# Side-chain changes in a minibinder against the thioesterase THEM4

The target was the acyl-coenzyme A thioesterase THEM4 from Bacillota.

Target sequence: MKELPAAKKCFVCGDGNPSGLQVRFYHDGNEAKAVFIPDSRWEGYPGVVHGGILASLLDEVMYKAVFASEGNVVTARMSVRFRNPARVGSLLHLVGRVGEKKGRFVTAKGEIRDSENRPIATAEGVFCLLSPEQEEQFGAADLFGERSSTR

Starting binder sequence: DDRPTIFTKTYGKYFLMVVFHKNRVYFLVYEGFNLIDMKVLPYDPKEPKQDFIELGKAFLREVIARQ

Predicted starting complex, target first:
Amino acid sequence: MKELPAAKKCFVCGDGNPSGLQVRFYHDGNEAKAVFIPDSRWEGYPGVVHGGILASLLDEVMYKAVFASEGNVVTARMSVRFRNPARVGSLLHLVGRVGEKKGRFVTAKGEIRDSENRPIATAEGVFCLLSPEQEEQFGAADLFGERSSTR
Amino acid sequence: DDRPTIFTKTYGKYFLMVVFHKNRVYFLVYEGFNLIDMKVLPYDPKEPKQDFIELGKAFLREVIARQ
């Protein structure tokens, strides 16, 4: 079990981004996991977490799941279903898992639930493996030294 | 800094997170994709986190025993 690497300025996982969510991600050998306790900075309607914040969390947890098994990827497509409102101050837990791989494309699923294990939002994503040339173009190989980067 | 402090442990197919945030500590136990149990305790930030990490490990063992 291991904490997954994070790009320093990533909006979701960067610990060097004071305007970001600063979420830490872990992999248990099977799935990616994280927790997030939103404060009022992330609300849409009063006391309710903005849907865009939920979407960014889902994108990242799915990305981390794919990264852990396949290496550097970018999001090609994501669809999100919002199930229930997420409340400011409530612990949210995130899980992501890899689906199928077909060539350069890897599918994944992500889910956010609250502290009562109610589904908050779910997502399906398609991720594209970076070629070595694309890794160089994006600087992905250099974000964490010799380790693979996250966005 | 409003970031939670997190300890994790894997045991077989189970995964424990111990999450310290403000005056609370959360124990989350997963089996794969599923959260199978959770516990929340009051936490005084002046207390040693290690004591609660050991409580979290005990919670993990108890949850596993009930499966």

All structures and binding effects described here were computed rather than measured.

## 1. Isoleucine 6 to leucine

When isoleucine 6 was changed to leucine, predicted binding weakened, and the starting design was kept. On the binder's first strand, Ile6 had rested against target Tyr26 and Val35. The mutant could not be placed reliably, perhaps because isoleucine's β-branched shape better suited this strand site.

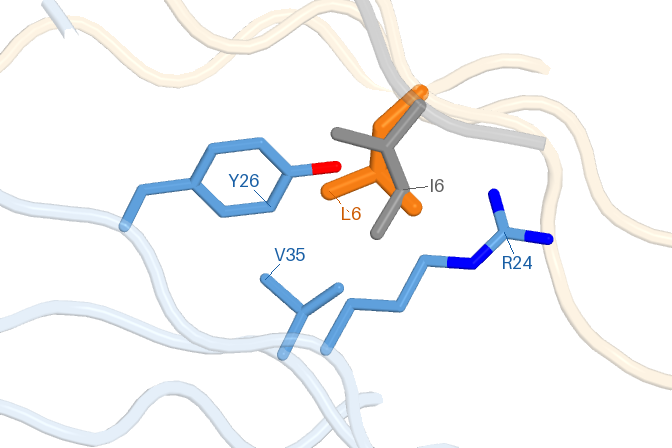
Isoleucine 6 to leucine near target Arg24, Tyr26 and Val35, with the old side chain gray, the new one orange and target residues blue. The close-ups each come from a single predicted structure, whose polar contacts are dashed; the text counts only contacts that most of the models share.

## 2. Leucine 35 to serine

With leucine 35 changed to serine, the mutant ranked far higher in predicted binding and became the working design. On the fourth strand, Leu35 had packed against target His93 and Asn117. Serine gave up that packing, kept the backbone hydrogen bond to Asn117 and added a side-chain bond to it. Binder Val19 also reached target Leu91, and binder Phe33 reached target Glu31 and Gly110. A small hydroxyl group probably suited this polar site and allowed closer seating.

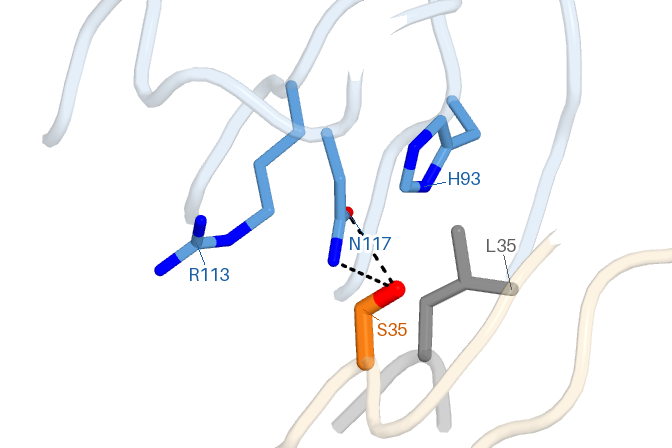
Leucine 35 to serine near target His93, Arg113 and Asn117.

## 3. Phenylalanine 7 to tyrosine

Our model estimated that changing phenylalanine 7 to tyrosine had little effect on binding, and the change was not retained. Neither ring at this first-strand position engaged the target consistently.

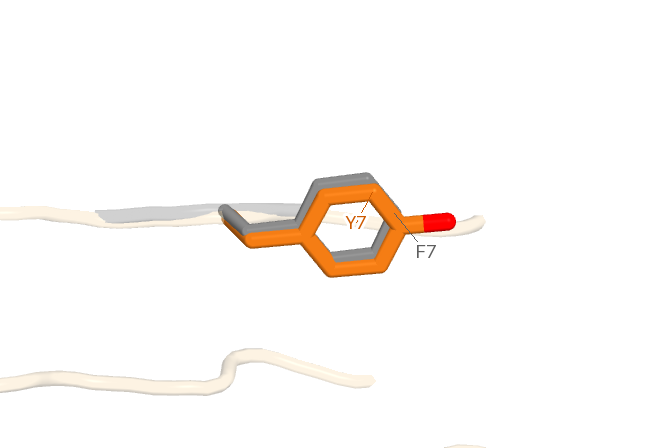
Phenylalanine 7 to tyrosine, with no target residue close enough to draw.

## 4. Glycine 32 to alanine

After glycine 32 was changed to alanine, the complex was predicted to form far less readily, and glycine was kept. Gly32, in the loop between the third and fourth strands, had made a backbone hydrogen bond to target Lys33. No dependable binding arrangement emerged with alanine, so the turn may have required a conformation that glycine adopts most easily.

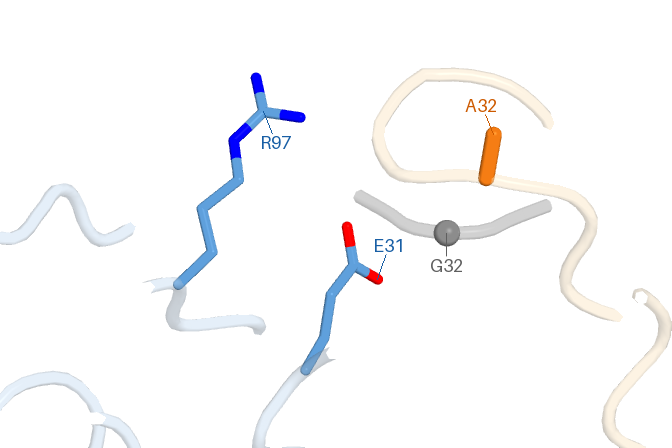
Glycine 32 to alanine near target Glu31 and Arg97.

## 5. Changes at positions 10, 15, 28 and 30

Under the changes threonine 10 to isoleucine, phenylalanine 15 to tryptophan, leucine 28 to aspartate and tyrosine 30 to phenylalanine, the modelled interface became much weaker. The set was discarded.

Binder Thr10 had only grazed the target, but Phe15 had lain against target Met1, Asp28 and Lys33. Binder Leu28 and Tyr30 had both contacted target His93, the tyrosine also hydrogen-bonding to it. The mutant's placement was uncertain. A bulkier ring, a charge at a packing site or the missing hydroxyl could each have contributed.

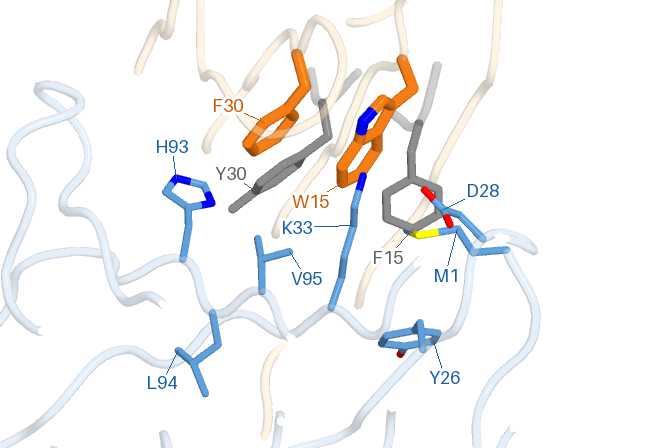
Phenylalanine 15 to tryptophan and tyrosine 30 to phenylalanine near target Met1, Tyr26, Asp28, Lys33 and His93 to Val95.

## 6. Threonine 8 to methionine

The threonine 8 to methionine mutant was expected to bind on par with the working design and was not adopted. Both side chains packed from the first strand against target Met1 and Tyr26, although binder Met17 lost contact with the latter. The longer chain apparently offered no net gain.

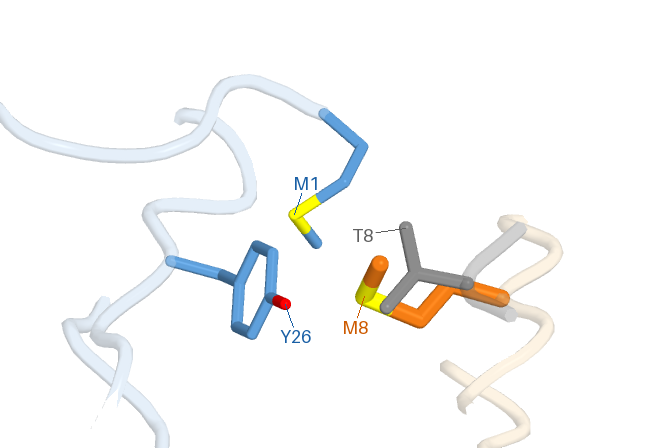
Threonine 8 to methionine near target Met1 and Tyr26.

## 7. Changes at positions 22, 35, 62 and 66

When lysine 22 to arginine, serine 35 to leucine, glutamate 62 to lysine and arginine 66 to lysine were introduced, predicted binding fell sharply. None was retained.

Of these positions, only 35 engaged the target. Leucine again packed against target His93 and Asn117 but made no hydrogen bonds to the latter, while binder Phe33 lost target Glu31, Lys109 and Gly110. Given mutant 2, this reversion was the likeliest cause.

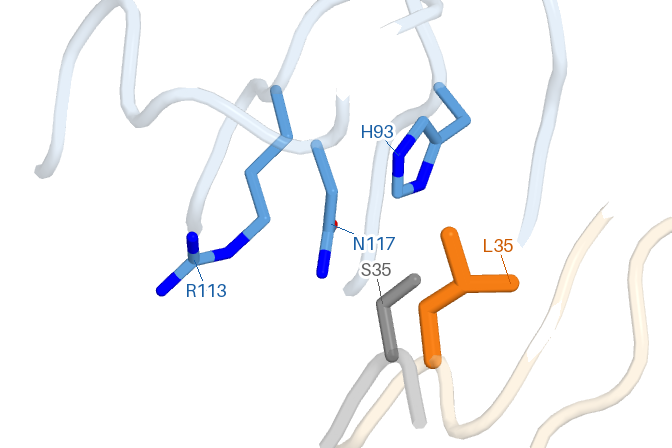
Serine 35 to leucine near target His93, Arg113 and Asn117.

## 8. Changes at positions 5, 22, 35 and 60

With threonine 5 to isoleucine, lysine 22 to arginine, serine 35 to leucine and leucine 60 to alanine, the mutant ranked far below the working design in predicted binding and was dropped.

No reliable complex was obtained. Of the replaced residues, only Ser35 had steadily contacted the target, through hydrogen bonds to its Asn117. Losing that serine was again suspect, although shortening Leu60 might also have loosened the binder's helix.

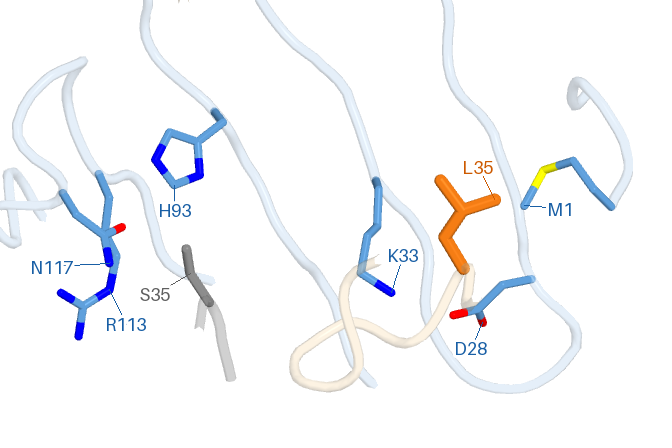
Serine 35 to leucine, overlaid on the earlier design's pose, with target Met1, Asp28, Lys33, His93, Arg113 and Asn117.

## 9. Histidine 21 to tyrosine

Our model estimated that changing histidine 21 to tyrosine greatly diminished binding, so histidine stayed. Both rings at this second-strand position packed against target Ile37, leaving the loss unexplained by the contacts.

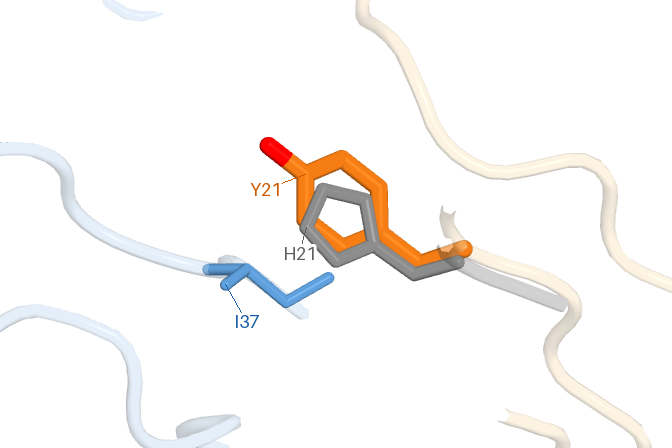
Histidine 21 to tyrosine near target Ile37.

## 10. Methionine 17 to tryptophan

Once methionine 17 became tryptophan, the complex was predicted to form much less readily, and the change was rejected. On the second strand, Met17 had contacted target Tyr26 and Val35. Tryptophan additionally reached target Met1, Lys33 and Ala34, but binder Thr8, Leu28 and Phe33 lost target Tyr26, His93 and Lys109, respectively. The bulky indole may have propped the surfaces apart.

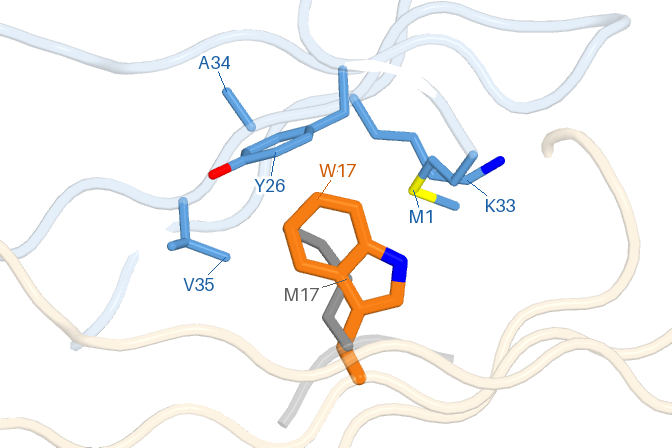
Methionine 17 to tryptophan near target Met1, Tyr26, Lys33, Ala34 and Val35.

## 11. Methionine 38 to proline

Under the change of methionine 38 to proline, the computed interface became far weaker, and methionine was kept. Met38 had lain against target Ser115 and Asn117, whereas the mutant had no trustworthy placement. Proline, with its constrained backbone and missing amide hydrogen, probably distorted the fourth strand.

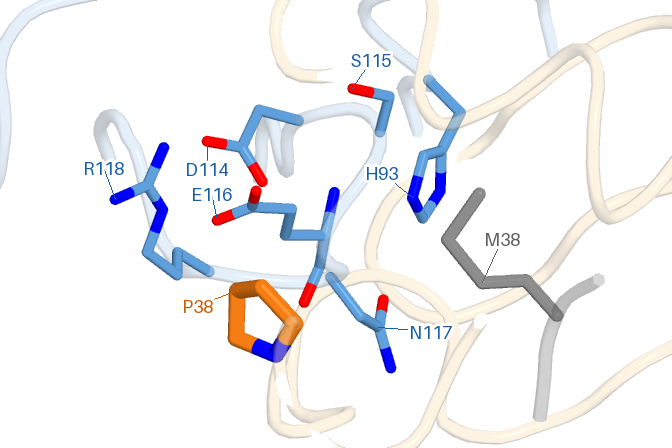
Methionine 38 to proline, overlaid on the earlier design's pose, with target His93 and Asp114 to Arg118.

## 12. Leucine 55 to lysine

The leucine 55 to lysine mutant was expected to bind more strongly and became the working design. Neither residue at this helix position touched the target steadily, so contacts did not explain the gain. An indirect effect through the binder's fold or charge was possible.

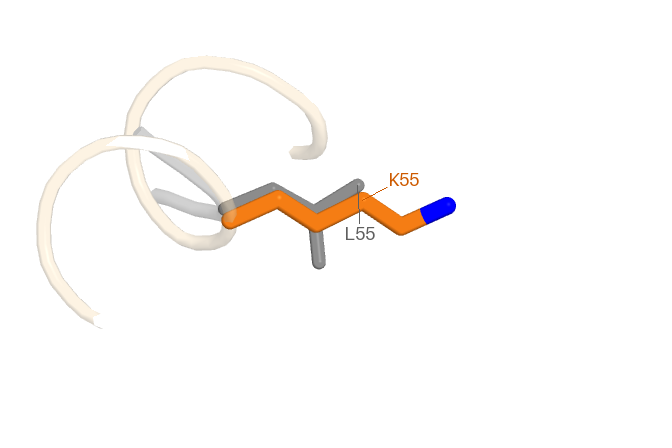
Leucine 55 to lysine, with no target residue close enough to draw.

## 13. Glutamate 31 to arginine

When binder glutamate 31 was changed to arginine, predicted binding was essentially unchanged, and glutamate stayed. Neither side chain at this third-strand position had a persistent target partner, which probably explained why reversing the charge mattered little.

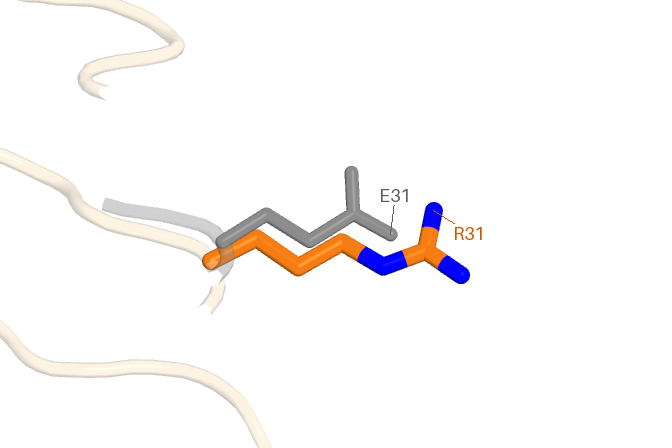
Binder glutamate 31 to arginine, with no target residue close enough to draw.

## 14. Changes at positions 4, 19, 26 and 37

With proline 4 to arginine, valine 19 to glutamate, tyrosine 26 to methionine and aspartate 37 to phenylalanine, the mutant ranked far lower in predicted binding and was abandoned.

Binder Pro4 had made a backbone hydrogen bond to target Arg24, and binder Asp37 had brushed target Asn117. Binder Val19 and Tyr26 had packed against target Leu91, with Val19 also meeting target Val35. The mutant could not be positioned with confidence. Placing a carboxylate on this hydrophobic patch was a plausible cause, but was not tested alone.

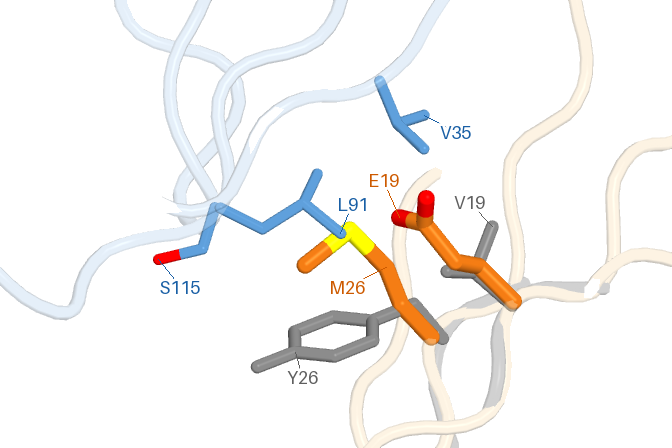
Binder tyrosine 26 to methionine and valine 19 to glutamate, overlaid on the earlier design's pose, with target Val35, Leu91 and Ser115.

## 15. Changes at positions 5, 15, 26 and 28

Our model estimated that threonine 5 to isoleucine, phenylalanine 15 to proline, tyrosine 26 to phenylalanine and leucine 28 to valine together greatly diminished binding. They were not carried forward.

In the binder, position 5 lost a faint contact with target Arg24, while Phe26 kept target Leu91 and added Ile37. Pro15 no longer reached target Lys33, and Val28 left target His93, only skimming Leu91. Hydrogen bonds from binder Tyr30 to target His93 and binder Gly32 to target Lys33 disappeared. New ones near the binder's N-terminus evidently did not compensate, though no single change could be blamed.

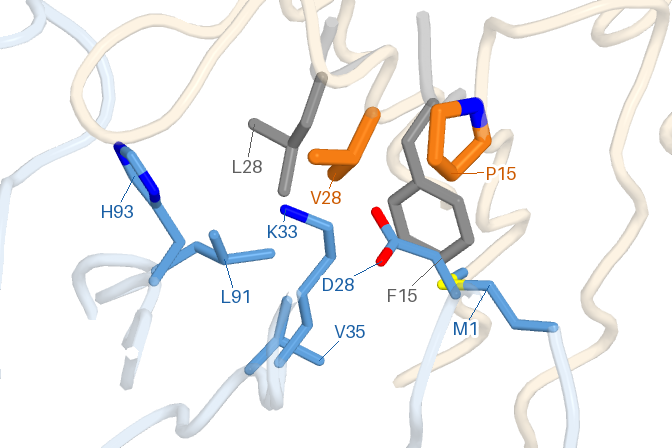
Phenylalanine 15 to proline and leucine 28 to valine near target Met1, Asp28, Lys33, Val35, Leu91 and His93.

## 16. Glycine 32 to serine

After glycine 32 was changed to serine, the complex was predicted to form far less readily, and glycine again stayed. The backbone hydrogen bond to target Lys33 gave way to glancing contacts. Binder Phe33 gained a backbone bond to target Glu31 but lost target Gly96, Lys109 and Gly110. Together with the alanine result, this suggested that even a small side chain disturbed the loop.

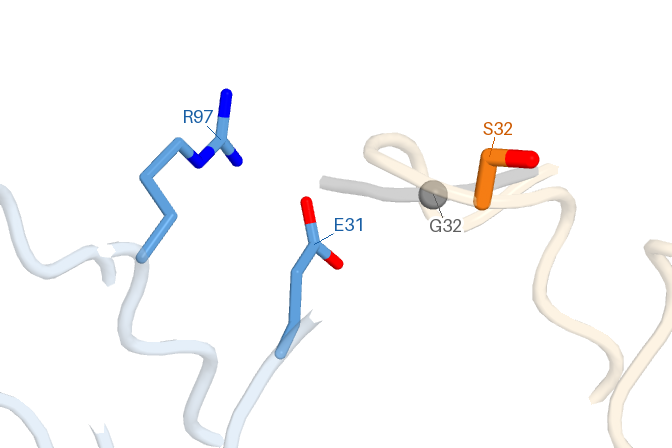
Glycine 32 to serine near target Glu31 and Arg97.

## 17. Changes at positions 2, 36, 38 and 52

Under the changes aspartate 2 to asparagine, isoleucine 36 to leucine, methionine 38 to alanine and phenylalanine 52 to lysine, the predicted interface became stronger. All were adopted.

Binder Asn2 removed a negative charge near target Asp39, although binder Arg3 now lay near the like-charged target Arg24. Binder Leu36 lightly touched target Asn117, and Ala38 kept that partner while releasing target Ser115 and Glu116. Binder Tyr26 gained target Ser115 and binder Pro4 gained target Ile37, whereas binder Met17 lost target Val35. Position 52, in the helix, remained without steady contact. Reduced repulsion and a less crowded fourth strand may have helped, but no change was isolated.

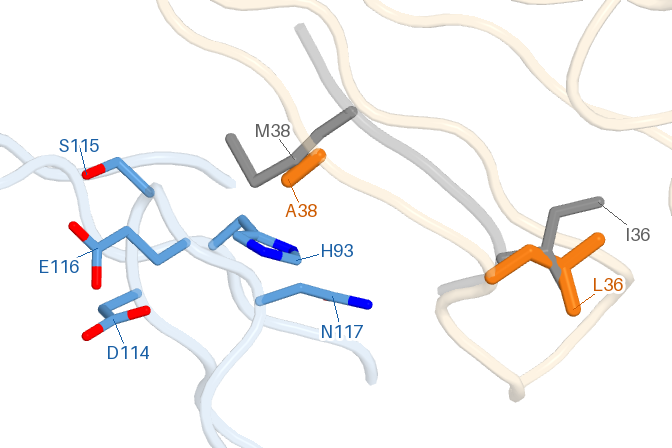
Methionine 38 to alanine and isoleucine 36 to leucine near target His93 and Asp114 to Asn117.

## The final design and the target's preferences

Mutant 17 was the best design overall, with a confidently modelled interface and predicted binding far above that of the starting design. It carried the new binder residues Asn2, Ser35, Leu36, Ala38, Lys52 and Lys55.

Final binder sequence: DNRPTIFTKTYGKYFLMVVFHKNRVYFLVYEGFNSLDAKVLPYDPKEPKQDKIEKGKAFLREVIARQ

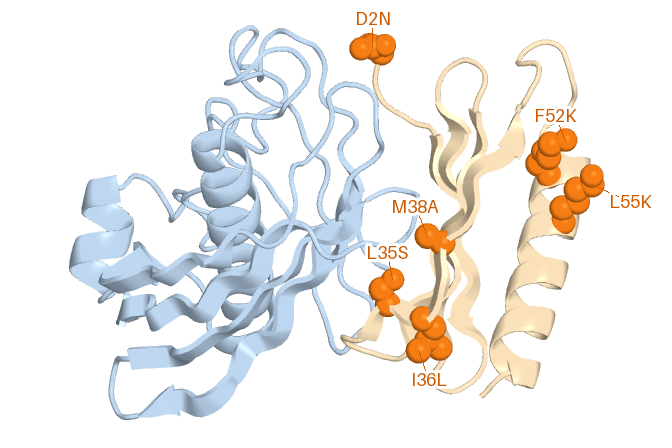
The final complex, with the target pale blue, the binder pale orange and side chains differing from the start as orange spheres.

The predictions favored a binder sheet presenting mostly hydrophobic side chains to the target's strands. Binder Ile6 met target Tyr26, Phe15 met target Met1, Asp28 and Lys33, and His21 met target Ile37. Binder Val19, Tyr26 and Leu28 gathered around target Leu91, while Tyr30 both packed against and hydrogen-bonded to target His93. Support for several of these came only from contacts and combined changes. The clearest preferences were for a small hydrogen-bonding serine at binder position 35, facing target Asn117, and for glycine at 32, ahead of the Phe33 ring that covered target Val95 to Arg97 and Lys109 to Glu111.

The predictions disfavored leucine at binder positions 6 and 35, tryptophan at 17, tyrosine at 21, alanine or serine at 32, and proline at 38. Less certainly, they argued against acidic residues at 19 and 28.